# Side-chain replacements in a minibinder against fructose PTS transporter subunit IIB

The target is fructose PTS transporter subunit IIB from Bacillota, possibly a single domain of it.

Target sequence: MLAVTACPTGIAHTYMSAEALEEKAKQMGITIIVETDGSGGTKNAPTAKEIEECEAIIVAADKNVEMARFDGKPVIQVKVAD

Starting binder sequence: SNFEEFLDLLKEDEETFAAILKELKSAIKETEDEKIKKKLMKFYKVFSEVYEELKEKKEEEKG

Backbone model:
Amino acid sequence: MLAVTACPTGIAHTYMSAEALEEKAKQMGITIIVETDGSGGTKNAPTAKEIEECEAIIVAADKNVEMARFDGKPVIQVKVAD
Amino acid sequence: SNFEEFLDLLKEDEETFAAILKELKSAIKETEDEKIKKKLMKFYKVFSEVYEELKEKKEEEKG
């Protein structure tokens, strides 16, 4: 399982891009959870159980993300919109 | 217009996926655990295929 967290200006600005990522992953037998962290709050946040089951976390956000949730997990941090 | 705004958002998504692919490629190169490396390669393939789809969709909408 892979969890990906980004604000709406981060990993996926369109619902189409987010849905394409999740669907493609499912077709390949990979589970990807896409969380968005915007001014309206966190959306589709992975549960503590889902985070524990993740093999890697990709953080692609231009804002502060609560990183304590991912303690002990491999985190790949990607700088967005540079 | 809303259409041009949508194309701008697709371009930003395209750039974000390109950055993710670059970081995944680096992680794959640096990872010594073969089991983890194989999983990262699968993640790379997922993002790569979506990245190509975003580029094709942007060209279709632009055309």

All structures and binding changes are computed, not measured.

## Contacts along the binder's two helices

The first candidate puts arginine in place of the binder's Lys42, tyrosine in place of Val46 and proline in place of Glu49. In helix 2, the originals respectively touch target Ile30, pack against target Lys24, Ala25 and Met28, and form a salt bridge to that lysine. The combination is predicted to hurt binding. No reliable complex emerges; proline may distort the helix, and tyrosine may crowd the interface.

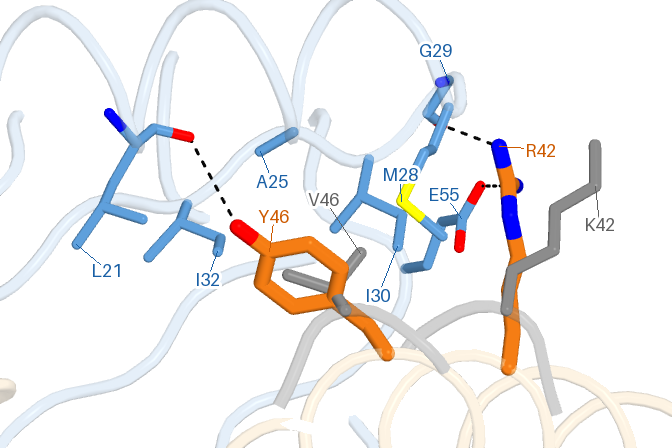
Tyrosine at 46 and arginine at 42 near target Ala25, Met28 and Ile30, with old side chains gray, new ones orange and target residues blue. Here and below, any dashes link polar atoms that lie close in one sampled model; the description keeps to bonds found in a majority of the models.

Next comes asparagine in place of Leu9, a helix 1 residue resting against target His13. Predicted affinity improves, making this the best design so far. Asparagine touches the same histidine, so the contacts do not explain the gain.

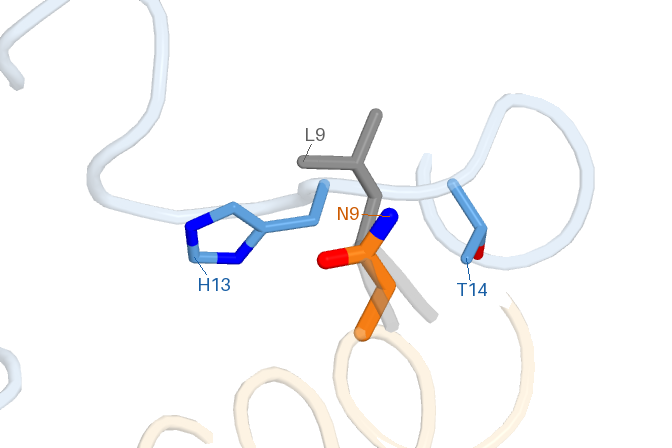
Asparagine in place of Leu9, beside target His13 and Thr14.

Glycine in place of Ile20, alanine in place of Glu23 and isoleucine in place of Phe43 are tested together. Ile20 contacts target Ile11, Ile58 and Val78; Glu23 meets target Val78; Phe43 meets target Leu2, Ile30 and Ala56. The modelled binder ends up binding far worse. Its placement is uncertain, plausibly because smaller side chains leave hydrophobic surface uncovered.

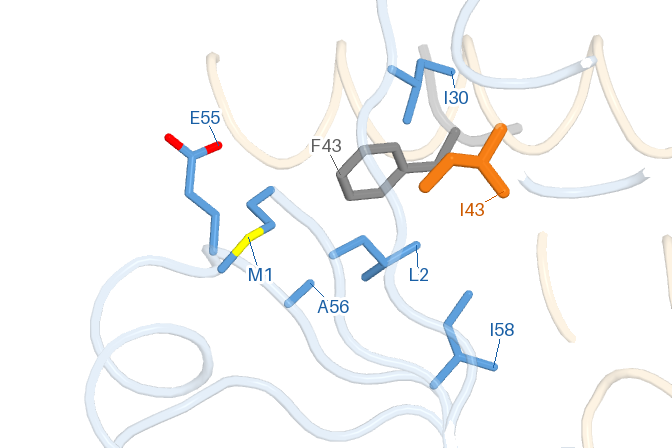
Isoleucine in place of Phe43, near target Leu2, Ile30 and Ala56.

Another candidate has tryptophan in place of Lys39, glutamine in place of Phe43 and methionine in place of Phe47. Lys39 pairs with target Glu55, Phe43 sits as before, and Phe47 lies against target Ile11, Leu21 and Ile58. These replacements greatly hurt predicted binding. No dependable arrangement is found, perhaps because both aromatic rings and the salt bridge are lost.

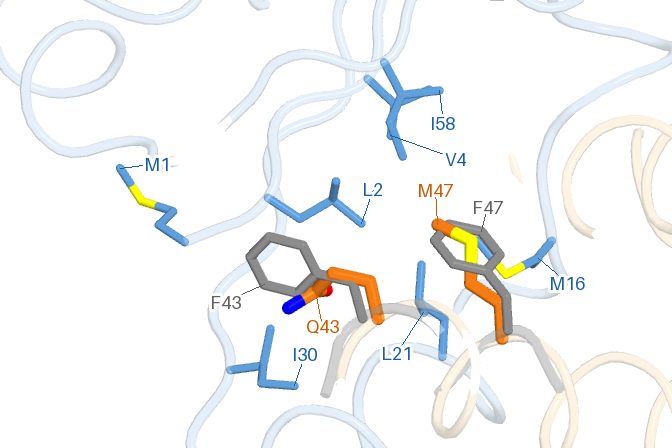
Methionine at 47 and glutamine at 43, near target Leu2, Leu21 and Ile58.

Tyrosine in place of Ala19 accompanies leucine in place of Lys39 and asparagine in place of Val50. Ala19 grazes target Val78 and Lys79, Lys39 pairs with target Glu55, and Val50 packs against target Ala20, Leu21 and Lys24. Computed affinity weakens sharply. The pose is unresolved; a polar amide may suit valine's largely nonpolar site poorly, although its effect is not isolated.

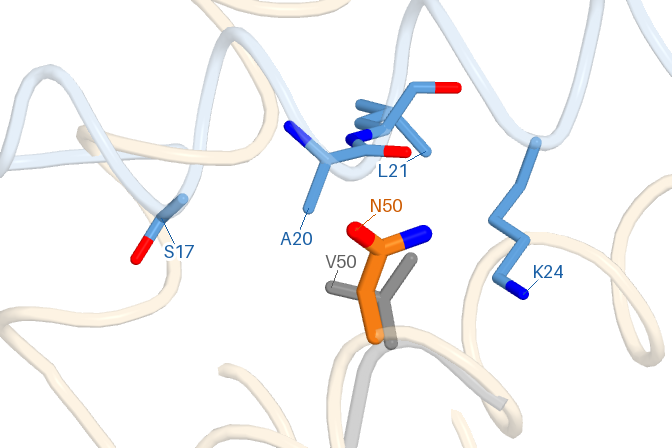
Asparagine in place of Val50, overlaid on the earlier pose near target Ala20, Leu21 and Lys24.

With arginine in place of Phe6, which touches target Thr14, the binder is expected to bind about as well as before. Arginine finds no lasting partner, and the binder's Leu10 and Asp13 lose some contacts, suggesting that this edge contributes little. The Asn9 design remains the best so far.

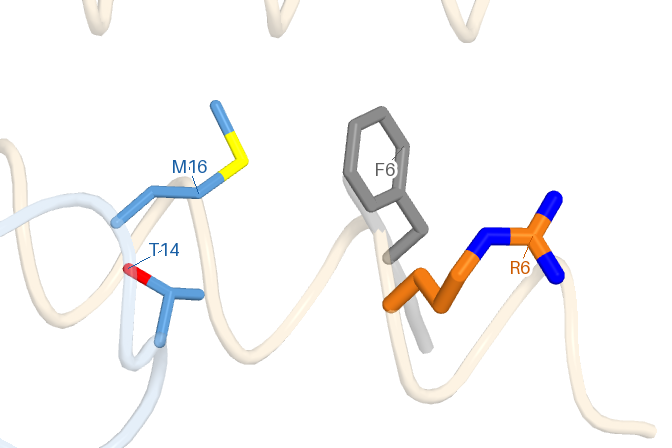
Arginine in place of Phe6, near target Thr14 and Met16.

The next candidate carries phenylalanine in place of Leu24, glycine in place of Ala27 and arginine in place of Leu54. The first two originals touch target Ile76, and Leu54 touches target Ser17. The set badly hurts modelled binding. The complex cannot be placed reliably; crowding by phenylalanine or helix loosening by glycine could contribute.

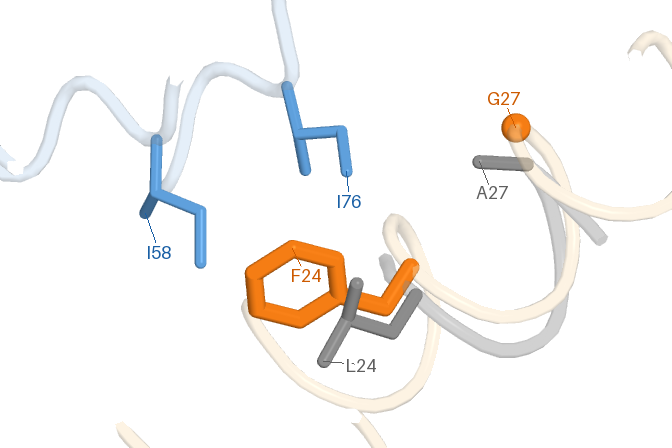
Phenylalanine at 24 and glycine at 27, overlaid on the earlier pose near target Ile58 and Ile76.

## The target's strands and neighboring loops

Arginine in place of Ala19 is combined with tyrosine in place of Leu40 and glutamine in place of Lys42. Ala19 only skims target Val78 and Lys79, Leu40 skims target Ala56 and Ile76, and Lys42 contacts target Met28 and Ile30. Predicted affinity improves, and all three replacements carry forward. Arg19 hydrogen-bonds to the backbone of target Lys79, Tyr40 packs against target Ala56, Pro74 and Ile76, and Gln42 keeps the Ile30 contact. Longer reach at 19 and 40 probably helps, though their shares cannot be separated.

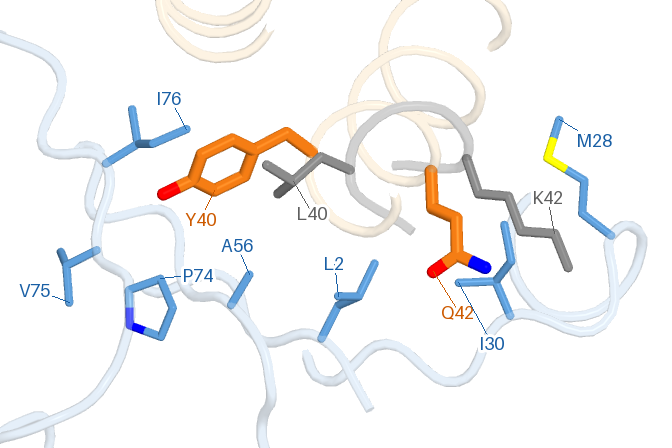
Tyrosine at 40 and glutamine at 42, near target Ile30, Ala56, Pro74 and Ile76.

Methionine in place of Phe43 alters a residue now nestled among target Leu2, Ala3, Val4, Ile32, Ala56, Ile57 and Ile58. The binder ends up with worse predicted binding. Methionine retains only Ala56 and Ile58, suggesting that a flexible chain fills this pocket less well than a broad ring.

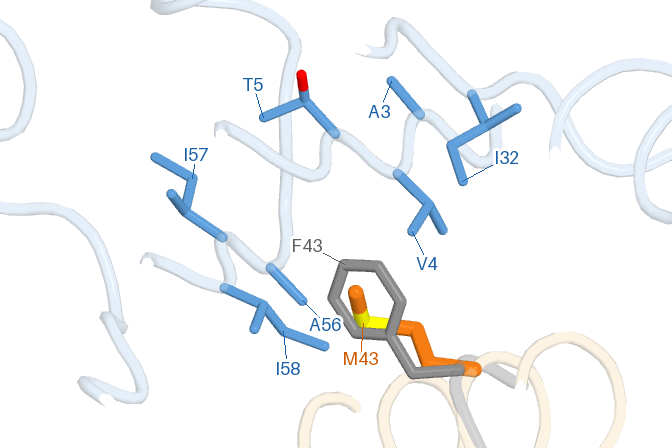
Methionine in place of Phe43, among target Val4, Ile32, Ala56 and Ile58.

## The target's C-terminal segment

One candidate places arginine at both Glu12 and Glu23, with leucine in place of Ile36. The originals respectively brush target His13, contact target Val78 and contact target Pro74. The combination is predicted to help binding and becomes the best design so far. Arg12 reaches target Asp82; Arg23 packs against target Ile76 and Val78 and hydrogen-bonds to the Gln77 backbone; Leu36 keeps Pro74. The binder's Thr16 also gains a hydrogen bond to the backbone of target Ala81. Added backbone bonding and positive charge near Asp82 may both contribute.

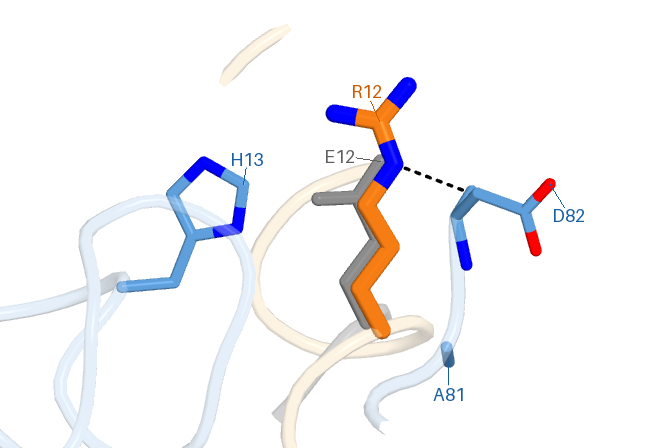
Arginine in place of Glu12, near target His13, Ala81 and Asp82.

Histidine in place of Asn9, leucine in place of Thr16 and phenylalanine in place of Arg23 follow. Asn9 touches target His13, Thr16 packs on target Val80, and both Thr16 and Arg23 make the backbone bonds just described. Computed affinity falls steeply. The packing partners persist but both hydrogen bonds vanish, a likely cause, since these nonpolar side chains cannot supply them.

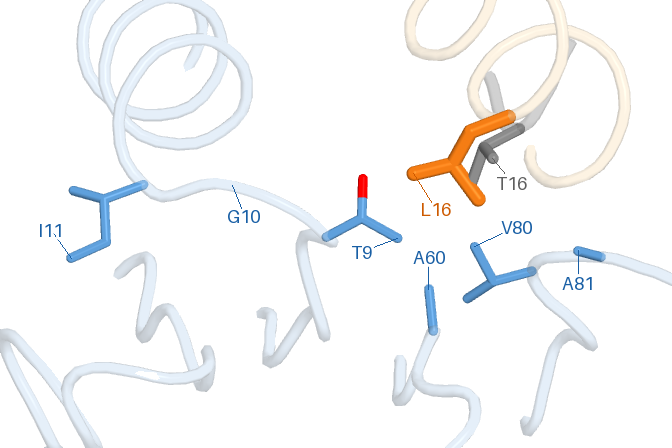
Leucine in place of Thr16, near target Val80 and Ala81.

The following candidate has isoleucine in place of both Phe6 and Leu54, and arginine in place of Glu15. Phe6 now lacks a stable partner, Leu54 grazes target Ser17, and Glu15 touches target Ala81. The modelled binder binds better, and these replacements are kept. Unchanged contacts offer no explanation, although reversing the charge at 15 might suit nearby target Asp82.

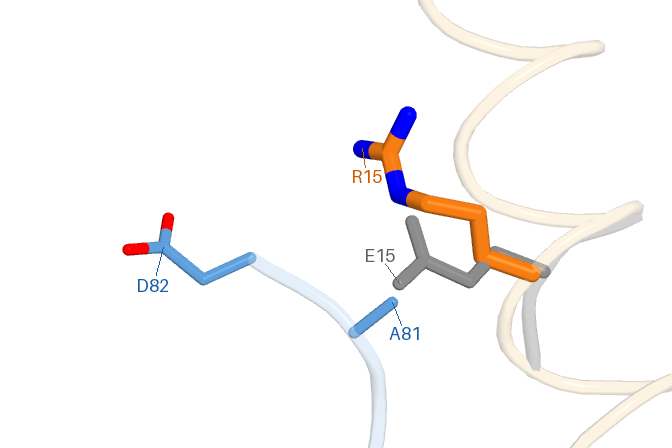
Arginine in place of Glu15, beside target Ala81 and Asp82.

## The binding face of helix 2

Methionine in place of Phe43 is retested on this background, where the ring occupies the same pocket. It hurts predicted binding. Methionine reaches only target Leu2 and Ile58, again suggesting incomplete filling, although the binder's Leu24 regains contact with target Ile76.

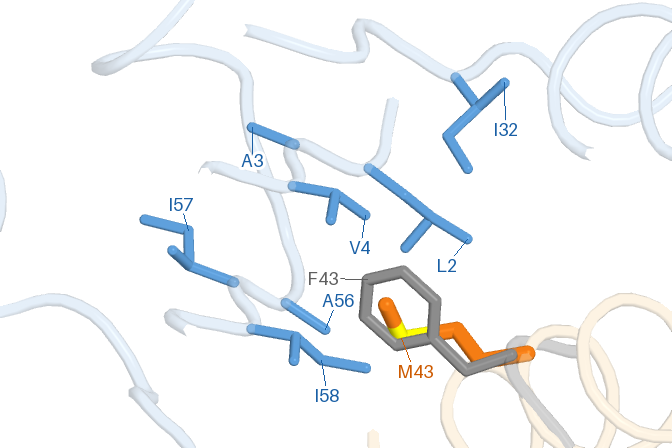
Methionine in place of Phe43, among target Leu2, Val4, Ala56 and Ile58.

Aspartate in place of Glu53 shortens a side chain that forms a salt bridge with target Lys24. Computed affinity is essentially unchanged, and Glu53 stays. The bridge survives, so either acid apparently reaches the flexible lysine.

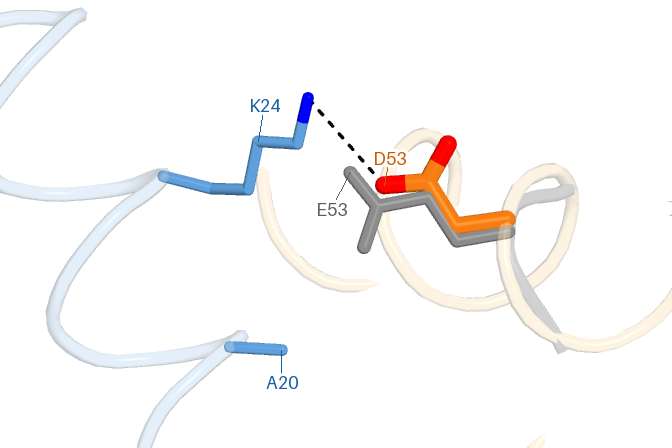
Aspartate in place of Glu53, near target Ala20 and Lys24.

With aspartate in place of Phe43, the occupant of the hydrophobic pocket around target Val4 and Ile58, the binder is expected to bind far worse. No credible pose remains, probably because a small, charged group neither fills the pocket nor tolerates burial.

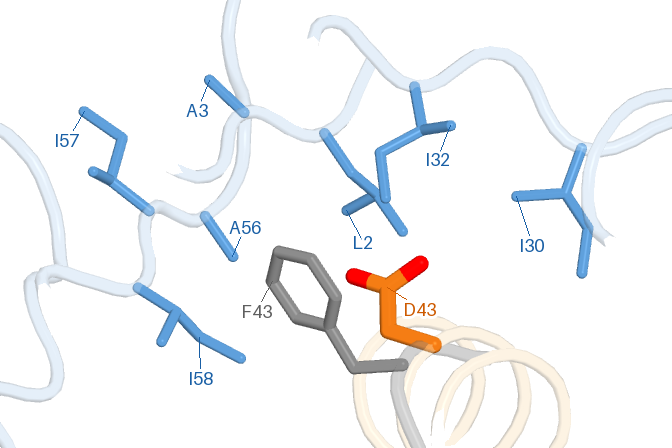
Aspartate in place of Phe43, overlaid on the earlier pose near target Leu2, Ile32 and Ile58.

Valine in place of Asn9 comes with lysine in place of Arg23 and isoleucine in place of Val46. The originals respectively contact target His13, target Ile76 and Val78, and target Leu21 and Ala25. The set makes little difference to predicted binding and is not kept. Val9 retains His13, Lys23 loses Ile76, and Ile46 adds target Met28 and Ile30, so gains and losses may cancel.

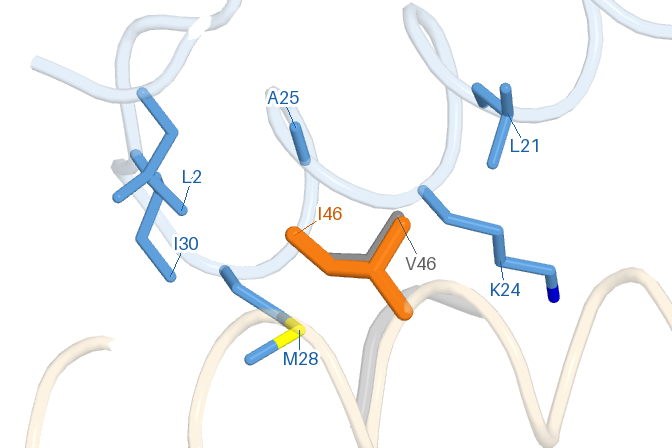
Isoleucine in place of Val46, near target Leu21, Ala25, Met28 and Ile30.

Isoleucine in place of Tyr40 removes a ring lying against target Ala56 and Ile76. Modelled affinity weakens. Isoleucine keeps only Ile76, and the binder's Arg19 loses its bond to target Lys79, Lys39 its contact with target Leu2, and Phe43 its contact with target Val4. The ring may therefore help seat the surrounding interface.

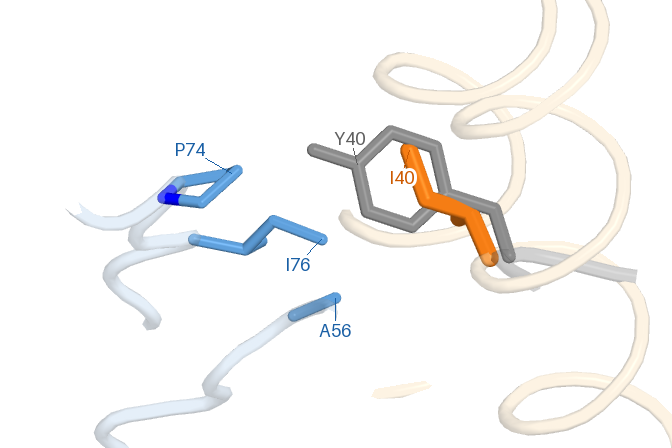
Isoleucine in place of Tyr40, near target Ala56, Pro74 and Ile76.

## The interface as a whole

The best design overall is the candidate that introduces Ile6, Arg15 and Ile54, while inheriting Asn9, Arg12, Arg19, Arg23, Leu36, Tyr40 and Gln42. It has a confidently modelled interface and is predicted to bind far better than the starting binder.

Final binder sequence: SNFEEILDNLKRDERTFARILKRLKSAIKETEDEKLKKKYMQFYKVFSEVYEEIKEKKEEEKG

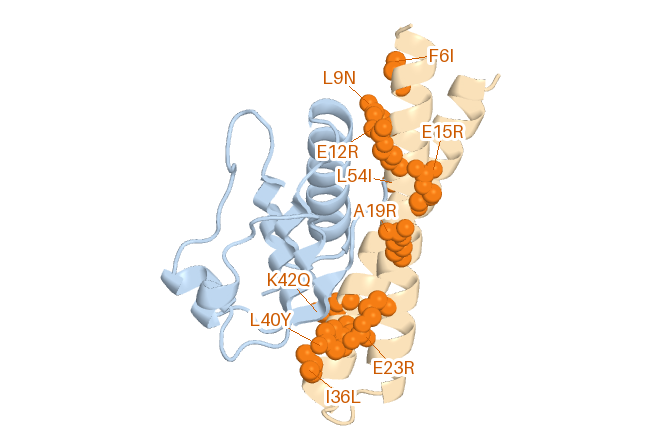
The final complex, with the target pale blue, the binder pale orange and side chains that differ from the start as orange spheres.

The predictions favor aromatic rings in helix 2: Phe43 filling the pocket on the target's strands, and Tyr40 covering target Ala56 and Ile76. The binder's Ile20, Leu24, Val46, Phe47 and Val50 extend this nonpolar face, although they are varied only in combinations.

Around that core, the models favor Thr16 and Arg19 bonding to the backbone of target Lys79 to Ala81, with arginines at 12, 15 and 23 along the same edge. Asparagine is preferred to leucine at 9, and position 6 appears tolerant. Lys39 pairs with target Glu55 and Glu49 with target Lys24, which accepts either acid at 53.

They disfavor methionine and especially aspartate at 43, and isoleucine at 40. On the weaker evidence of combined replacements, they also argue against helical proline or glycine, polar groups in the nonpolar face, and nonpolar substitutes for the side chains that bond to the target's backbone.